Designing a nanobody against RspR

The target is the HTH-type transcriptional repressor RspR from Actinomycetes: MADPGTQPTARADVTAHIRTAILNGEFAPHQRLIEADLTDQFGASRAAVRTALLTLSGEGLIERLPNRGARVRAISVEEAVEIVEVRVRLESLVARKAAEAVTDEEAAELEELRERIQSAVAASDLGTYAATHQELDRTVRRISRHATATQLLERLQAQSARHQFRLGFLPGRAATSAPEHIAIIDAIIARDPDAAEAATRAHLEGVLTLLRTLG

The starting nanobody, numbered sequentially along its chain, is: QVQLQESGGGLEQAGDSLRLSCAASGLISGGNGMGWFRQAPGKEREFVAYIDTVDGGTYYTNSVKGRFTISRDNAKNTVYLQMNSLKPEDTAVYYCARLVPTEYGGYNDEKSYWGQGTQVTVSS

Predicted starting complex, target first:
């Protein structure tokens, strides 16, 4: 039973805390996660932890074990490459759908994001660039109105997030990728589905090339 | 509650060396990644170096590569930045940070942990 007076971690908060621990390496690849330890560590109910582990399993970040345990999935560079190969197809579909569906208000949102990308790169502001890129991904998926692809992409992106995080620190990465993101934005604003698909494919093929250098 | 405290800043001559330290308290042990950023007057905070504690990789911005080395002492829960061949352009407040990755593969400055900064001044 949750105790509102002591502010036990809510179910969504527990899930987010465990996800963060996995992504930042606090919970190492292959590490066994035990419900009792997690309830103690996060000050949460057993039901909240159990639900969080189910959610994270559905996201592909952990695997459940037969005896009420779980283990952090180790996602190799090779698996990350396979994930991005699938993402090329799904993200290209999403970009095409976004170009077909974009409203004038949504185009204005994309224009604002384009300006923020340009400013962040000019200022060498990696943090703002990373946050704006994340917002761009979410925005394009929302505009596409393609719930199935969005759900699949969120799962796939979470699994490859750690490798993507590493790519962000490669020298010159933001300067190289910013024009690629702008090309996607411009194609969607122009309502050109073929261009949106092509720009997205070109960008992600570049991601694949870089990702292979980590393996 | 995570707290980061930088130390080791000071006034140096061009060509000198300086070592910054970042002591962390309240961190959950394990695979923390830590980085150094710097902010010169009137400029945005910029990335300097990052050490990934899961795979041990180190990353540097181009202007410091070959001159600066990031390292970690797990026993002391401390991250270091060895700055060799200092230049006047290195003058800045240096911040250490523990970045919190998102499920999208980026990070959010507001959800990350930052130290209060230490001044490094390099005269010509």
């Amino acid at each position: 039973m949750a105790d509102p007076g002591t502010q036990p971690t809510a179910r969504a908060d527990v899930t987010a805390h465990i996800r963060t621990a996995i992504l930042n390496g606090e919970f190492a690849p292959h590490q066994r996660l035990i419900e009792a330890d997690l309830t103690d560590q996060f000050g949460a109910s057993r039901a909240a932890v159990r639900t969080a582990l189910l959610t994270l399993s559905g996201e592909g970040l952990i695997e459940r074990l037969p005896n009420r345990g779980a283990r952090v999935r180790a996602i190799s560079v090779e698996e990350a490459v396979e994930i991005v190969e699938v993402r090329v197809r799904l993200e290209s579909l999403v970009a095409r759908k976004a170009a077909e569906a974009v409203t004038d208000e949504e185009a204005a949102e994309l224009e604002e994001l384009r300006e923020r990308i340009q400013s962040a790169v000019a200022a060498s502001d990696l943090g703002t660039y990373a946050a704006t890129h994340q917002e761009l991904d979410r925005t394009v998926r929302r505009i596409s109105r393609h719930a199935t692809a969005t759900q699949l992409l969120e799962r796939l992106q979470a699994q490859s997030a750690r490798h993507q995080f590493r790519l962000g620190f490669l020298p010159g990465r933001a300067a190289t990728s910013a024009p690629e993101h702008i090309a996607i934005i411009d194609a969607i604003i122009a309502r050109d589905p073929d261009a949106a698909e092509a720009a997205t494919r070109a960008h992600l093929e570049g991601v694949l090339t870089l990702l292979r250098t980590l393996g | 509650q995570v707290q980061l405290q930088e130390s080791g800043g000071g006034l140096e001559q061009a060509g000198d060396s300086l070592r910054l330290s970042c002591a962390a308290s309240g961190l959950i042990s394990g695979g923390n990644g830590m980085g150094w950023f710097r902010q010169a007057p009137g400029k945005e905070r910029e990335f300097v170096a990052y050490i990934d504690t899961v795979d041990g990789g180190t990353y540097y911005t181009n202007s410091v590569k070959g001159r600066f080395t990031i390292s970690r002492d797990n026993a002391k829960n401390t991250v270091y930045l060895q700055m060799n061949s200092l230049k006047p352009e290195d003058t800045a407040v240096y911040y250490c940070a523990r970045l919190v990755p998102t499920e999208y593969g980026g990070y959010n400055d507001e959800k990350s942990y930052w130290g209060q900064g230490t001044q490094v001044t390099v005269s010509s």

Every structure and outcome here is a computed prediction, and none has been checked by experiment.

Trial 1. What does N32G/P101I, in the nanobody's CDR1 and CDR3, do to the starting design? Prediction: the variant binds more tightly. N32 only grazes target N24, whereas G32 forms a backbone hydrogen bond with it. I101 keeps proline's packing against target N24 and F165 and adds its own backbone bond to N24, plausibly because isoleucine has the amide hydrogen that proline lacks. Binder R98 also engages N24, while binder G31 loses a bond to target G25. Either substitution could be responsible, and both pass into the parent, the best design so far.

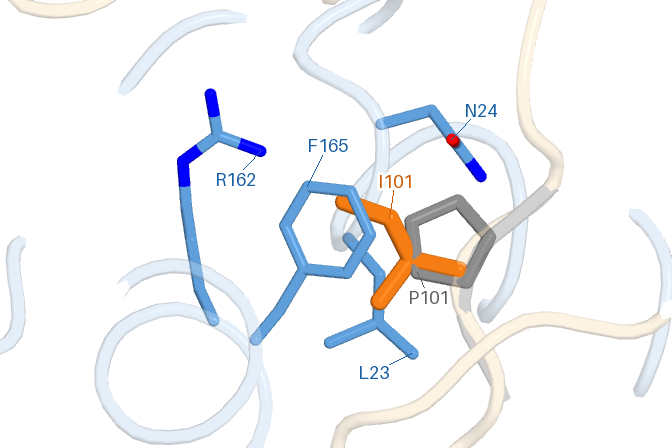
P101I beside target L23, N24, R162 and F165, with the old side chain gray, the new one orange and target residues blue. Here and below, any dashes link polar atoms that lie close in one sampled model; only those that persist from model to model count as bonds in the text.

Trial 2. How does Y50K/R98K, in CDR2 and CDR3, compare with this parent? Prediction: affinity falls sharply. Y50 lies against target F165 and F169, and R98 bonds to target N24 and pairs with E26. The variant has no reliable pose, so its contacts are unknown. Lysine probably suits the aromatic patch poorly and offers fewer hydrogen bonds than arginine, but the two effects cannot be separated.

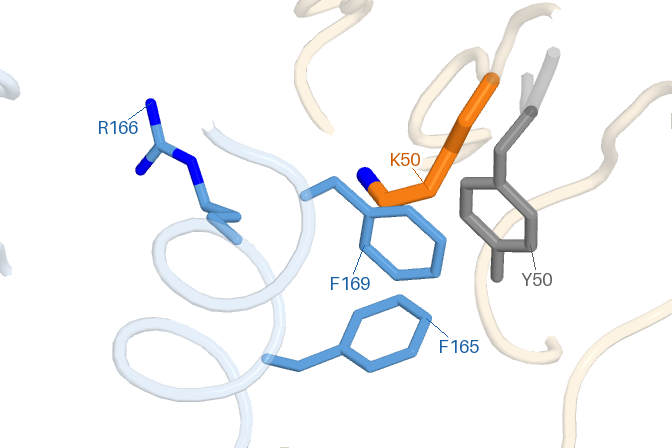
Y50K with target F165, R166 and F169.

Trial 3. What follows from V100I/G106H, both in CDR3? Prediction: binding is reduced. Both original residues skim the target. I100 now packs against target N24, and H106 rests on target A130 and hydrogen bonds to H133. Binder R98, however, loses its hold on N24. The added bulk may cost more in existing contacts than it earns in new ones.

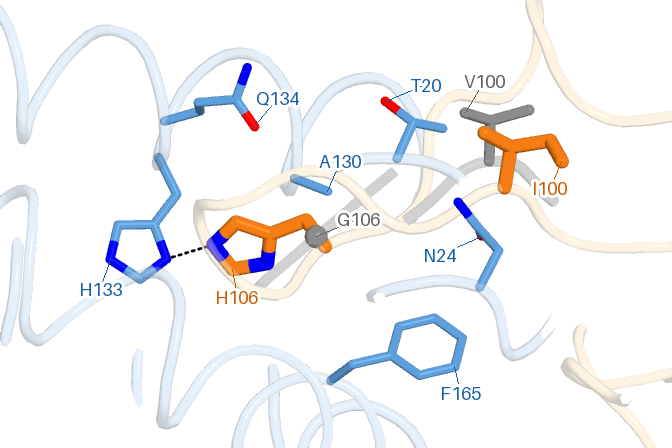
V100I and G106H near target T20, N24, A130, H133, Q134 and F165.

Trial 4. How does I28T/G105Q, in CDR1 and CDR3, fare? Prediction: it is strongly deleterious. In the parent, I28 leans on target E26 and G105 makes a backbone-to-backbone hydrogen bond with target F165. No dependable pose emerges for the variant. Such a close approach may leave no room for glutamine, although the threonine could also contribute.

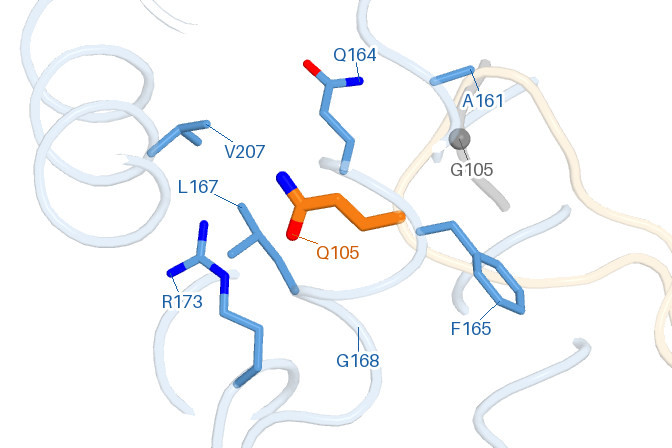
G105Q, overlaid on the parent's pose, among target A161, Q164, F165, L167, G168, R173 and V207.

Trial 5. What about I28L alone, in CDR1? Prediction: affinity rises. Isoleucine packs against target E26, while leucine, the same size but differently branched, makes no consistent target contact in this model. The contacts do not explain the gain. I28L is carried forward.

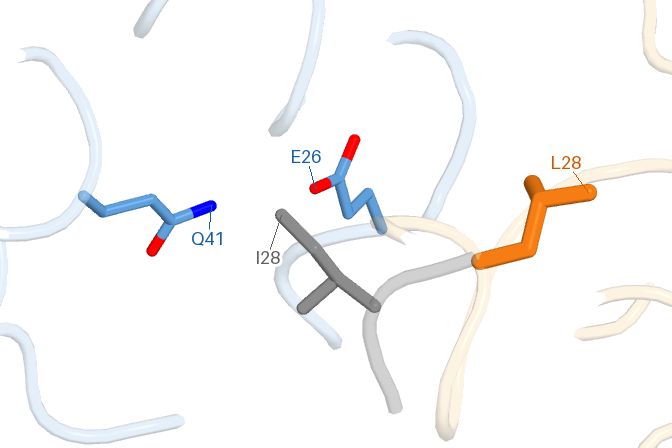
I28L with target E26 and Q41.

Trial 6. What is the effect of T53S/I101P, in CDR2 and CDR3? Prediction: the variant binds far more weakly. Position 53 gives up a faint contact with target R162, and the restored proline leaves target L23 and N24 to sit on F165 and F169. The whole nanobody shifts: its E103 finds target R87, but its F47 and Y50 come away from target L126 and F165. Proline may constrain the loop unfavorably, though this pair alone cannot show that.

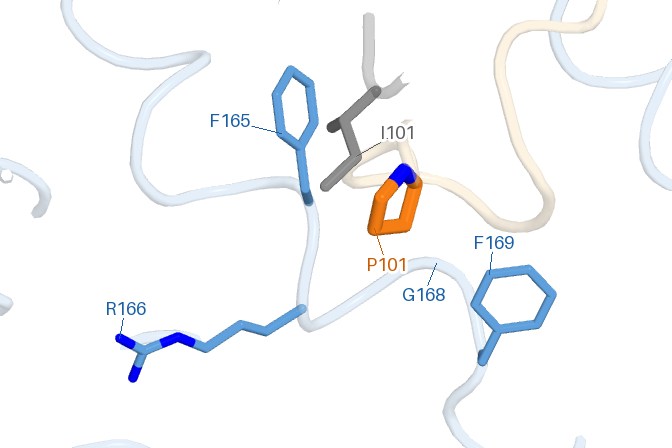
I101P, with the parent overlaid on the variant's pose, near target F165, R166, G168 and F169.

Trial 7. What happens with E103Y in CDR3? Prediction: binding is greatly reduced. The parent's glutamate rests against target A158, and with tyrosine the model cannot place the nanobody with confidence. That modest contact hardly explains the loss; the ring may be too large, or the negative charge may matter on this arginine-rich surface.

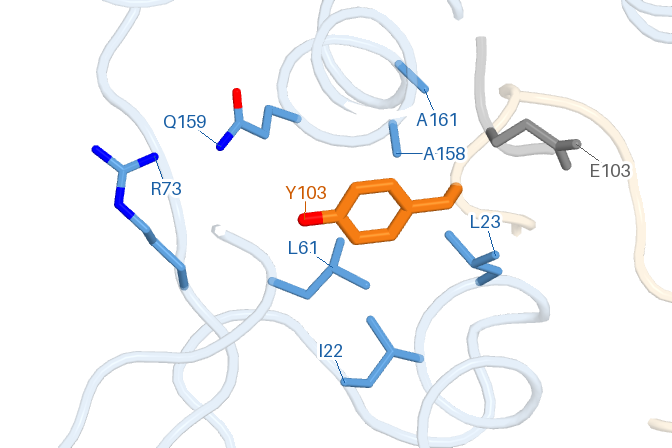
E103Y among target I22, L23, L61, R73, A158, Q159 and A161.

Trial 8. Where does T53S/G57A, both in CDR2, stand? Prediction: it comes out ahead. T53 only brushes target R162, whereas S53 hydrogen bonds to the backbone of target N24. A57 lightly touches target R166, where glycine had no stable contact. Binder L99 also gains a backbone bond to N24, and binder L28 settles against target F27. The smaller serine may fit better, but alanine's share is unknown. Both join the parent, and serine's presence here points to proline as the likelier problem in trial 6.

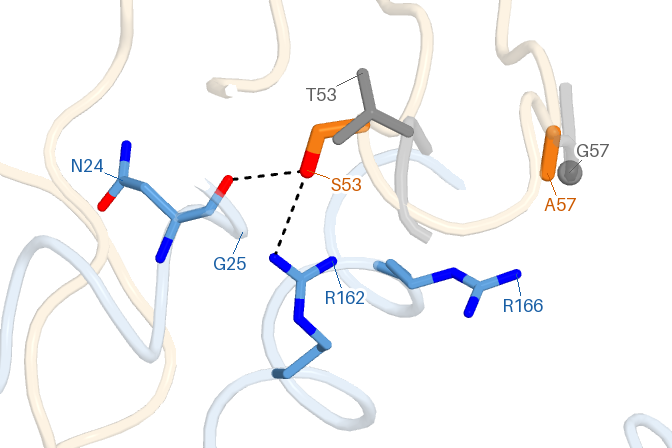
T53S and G57A with target N24, G25, R162 and R166.

Trial 9. How does E103M, in CDR3, affect the new parent? Prediction: it falls far behind. E103 now packs against target Q157 and A158, and the methionine variant yields no trustworthy pose. Methionine is flexible and close to glutamate in size, so bulk alone is an unlikely explanation. Losing the carboxylate would account for both this result and the tyrosine one.

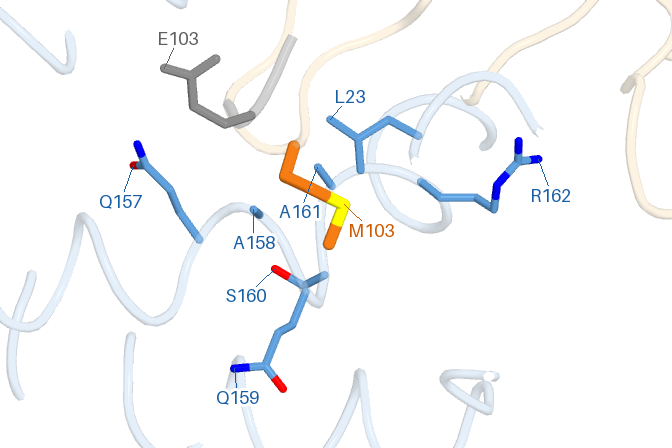
E103M, overlaid on the parent's pose, beside target L23 and Q157 through R162.

Trial 10. What does Y50G/Y107K, in CDR2 and CDR3, bring? Prediction: a large drop in affinity. Both tyrosines press on target F165 and F169, and Y107 also covers target G127 and A130 and bonds to the G127 backbone. The variant has no convincing pose. Glycine presumably leaves a gap and lysine brings charge to a nonpolar patch, but neither is tested alone.

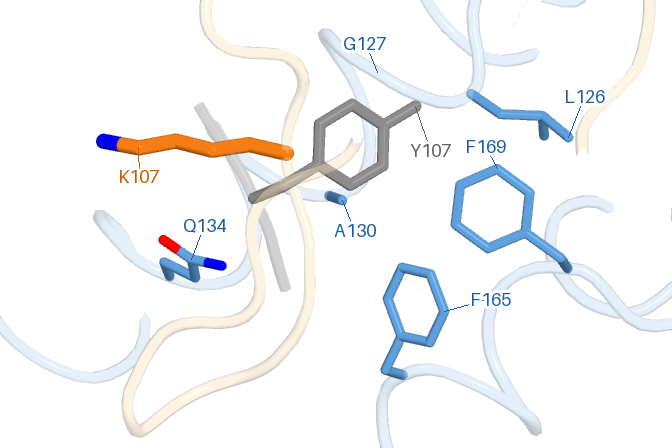
Y107K with target L126, G127, A130, Q134, F165 and F169.

Trial 11. How does L28I/N108D, in CDR1 and CDR3, compare? Prediction: it is about neutral. Position 28 moves from target E26 and F27 to F27, Q41 and F42, while position 108 loses a marginal contact with target A131. Binder G33 gains a backbone bond to target N24 as L99 and I101 lose theirs, and binder E103 forms a salt bridge with target R19. These exchanges appear to cancel, and the parent is retained.

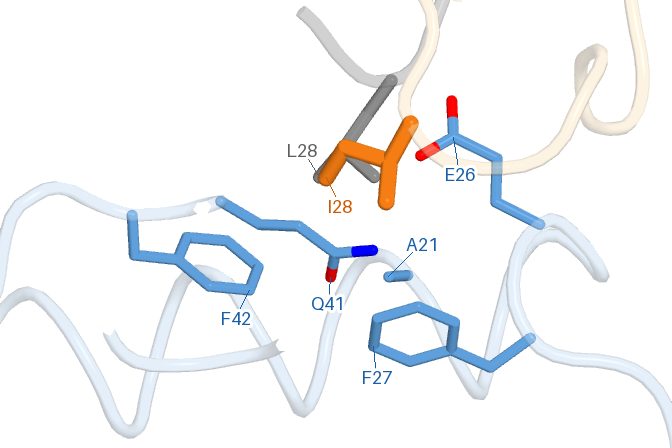
L28I near target A21, E26, F27, Q41 and F42.

Trial 12. What comes of G31S/I101L, in CDR1 and CDR3? Prediction: the variant binds much more weakly. G31 skims target N24, G25 and E26, and serine only E26. L101 keeps the backbone bond to target N24 and the packing on L23 and F165, but trades packing on N24 for R162. Binder L28, V100 and E103 lose target F27, T20 and Q157 respectively. The loops may seat less well, though these small changes do not clearly explain so large a loss.

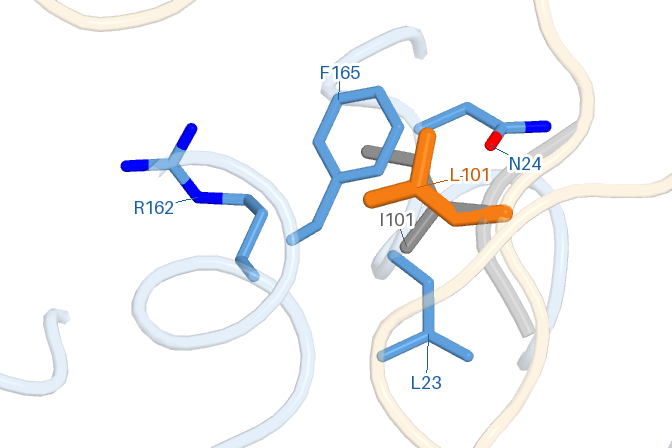
I101L with target L23, N24, R162 and F165.

Trial 13. What does E103Y do in CDR3 now that the parent carries T53S/G57A? Prediction: it is again strongly deleterious. Glutamate's packing against target Q157 and A158 gives way to an unresolved pose. The preference for glutamate over tyrosine thus holds in both parents.

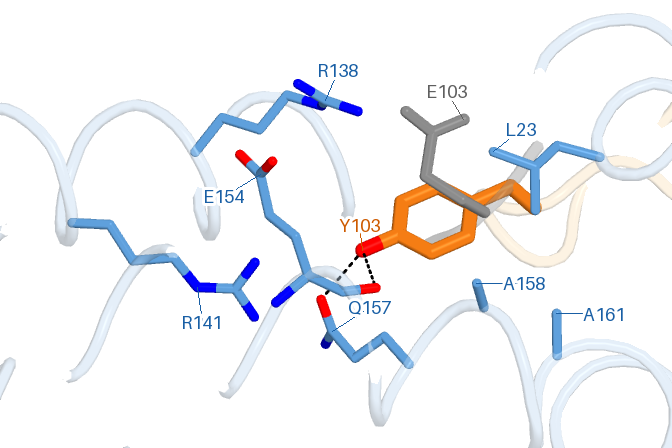
E103Y among target L23, R138, R141, E154, Q157, A158 and A161.

Trial 14. What results from N108D/D109S in CDR3? Prediction: binding is essentially unchanged. D109 sits near the like-charged target D125; serine removes that pairing and just touches target G127, while position 108 again leaves target A131. Binder Y59 and L99 lose hydrogen bonds to target R166 and N24. Any relief from repulsion may be offset by those losses or by the new charge next door, and neither substitution is kept.

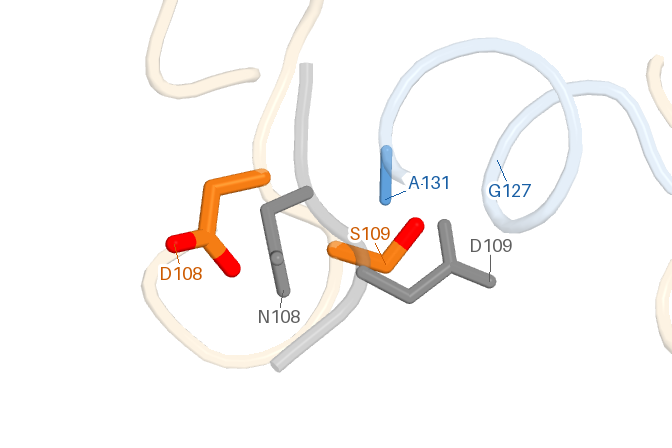
N108D and D109S with target G127 and A131.

Trial 15. How does G32K/Y104H, in CDR1 and CDR3, fare? Prediction: affinity falls. Where glycine grazes target N24 and E26, K32 packs against E26 without forming a salt bridge. Y104 spans target Q134, D137, R138 and Q157, but the smaller histidine reaches only the two glutamines. Binder L28 and V100 also lose target F27 and T20. Reduced packing is a plausible cause, with either substitution potentially involved.

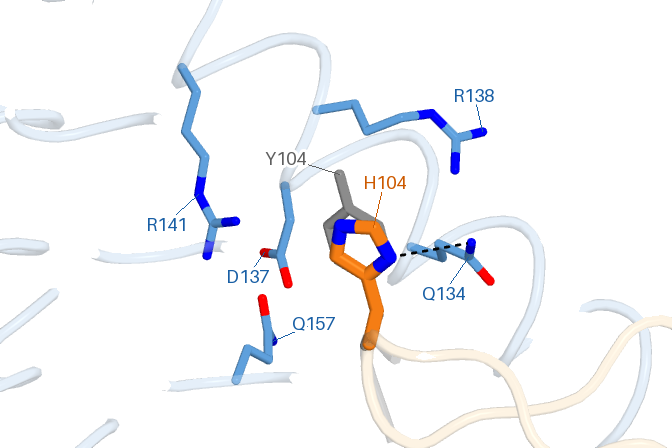
Y104H beside target Q134, D137, R138, R141 and Q157.

The best design comes from trial 8, carries I28L/N32G/T53S/G57A/P101I, and is predicted to bind far more tightly than the start: QVQLQESGGGLEQAGDSLRLSCAASGLLSGGGGMGWFRQAPGKEREFVAYIDSVDGATYYTNSVKGRFTISRDNAKNTVYLQMNSLKPEDTAVYYCARLVITEYGGYNDEKSYWGQGTQVTVSS

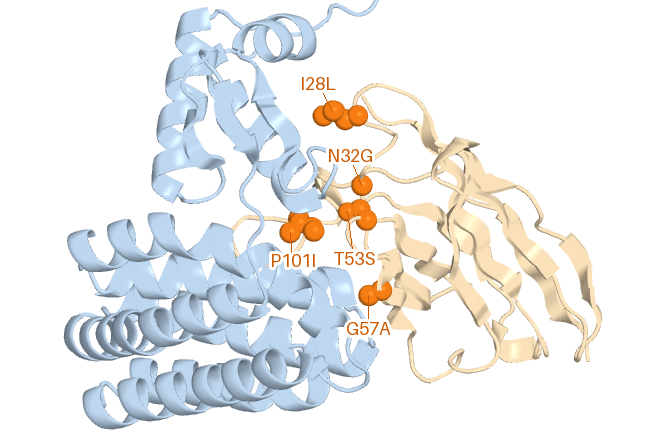
The final complex, with the target pale blue, the nanobody pale orange and side chains that differ from the start as orange spheres.

Against RspR, the predictions favor aromatic and hydrophobic cover for target F165 and F169, supplied by binder F47, Y50, Y59, L99, I101 and Y107. They also favor hydrogen bonds to target N24, from a small polar S53 and the backbones of L99 and I101. Around this core, binder D52, D55 and R98 pair with target R162, R166 and E26, although none is tested in isolation. The best design also keeps a broad tyrosine at 104, glycines at 31, 32, 105 and 106, and leucine at 28, where isoleucine can be comparable. Binder positions 108 and 109 appear tolerant.

The clearest thing to avoid is replacing binder E103, where tyrosine and methionine each sharply reduce predicted binding. Evidence from paired substitutions also argues against removing the tyrosines at 50, 104 and 107, enlarging those glycines, or exchanging I101 for proline or leucine.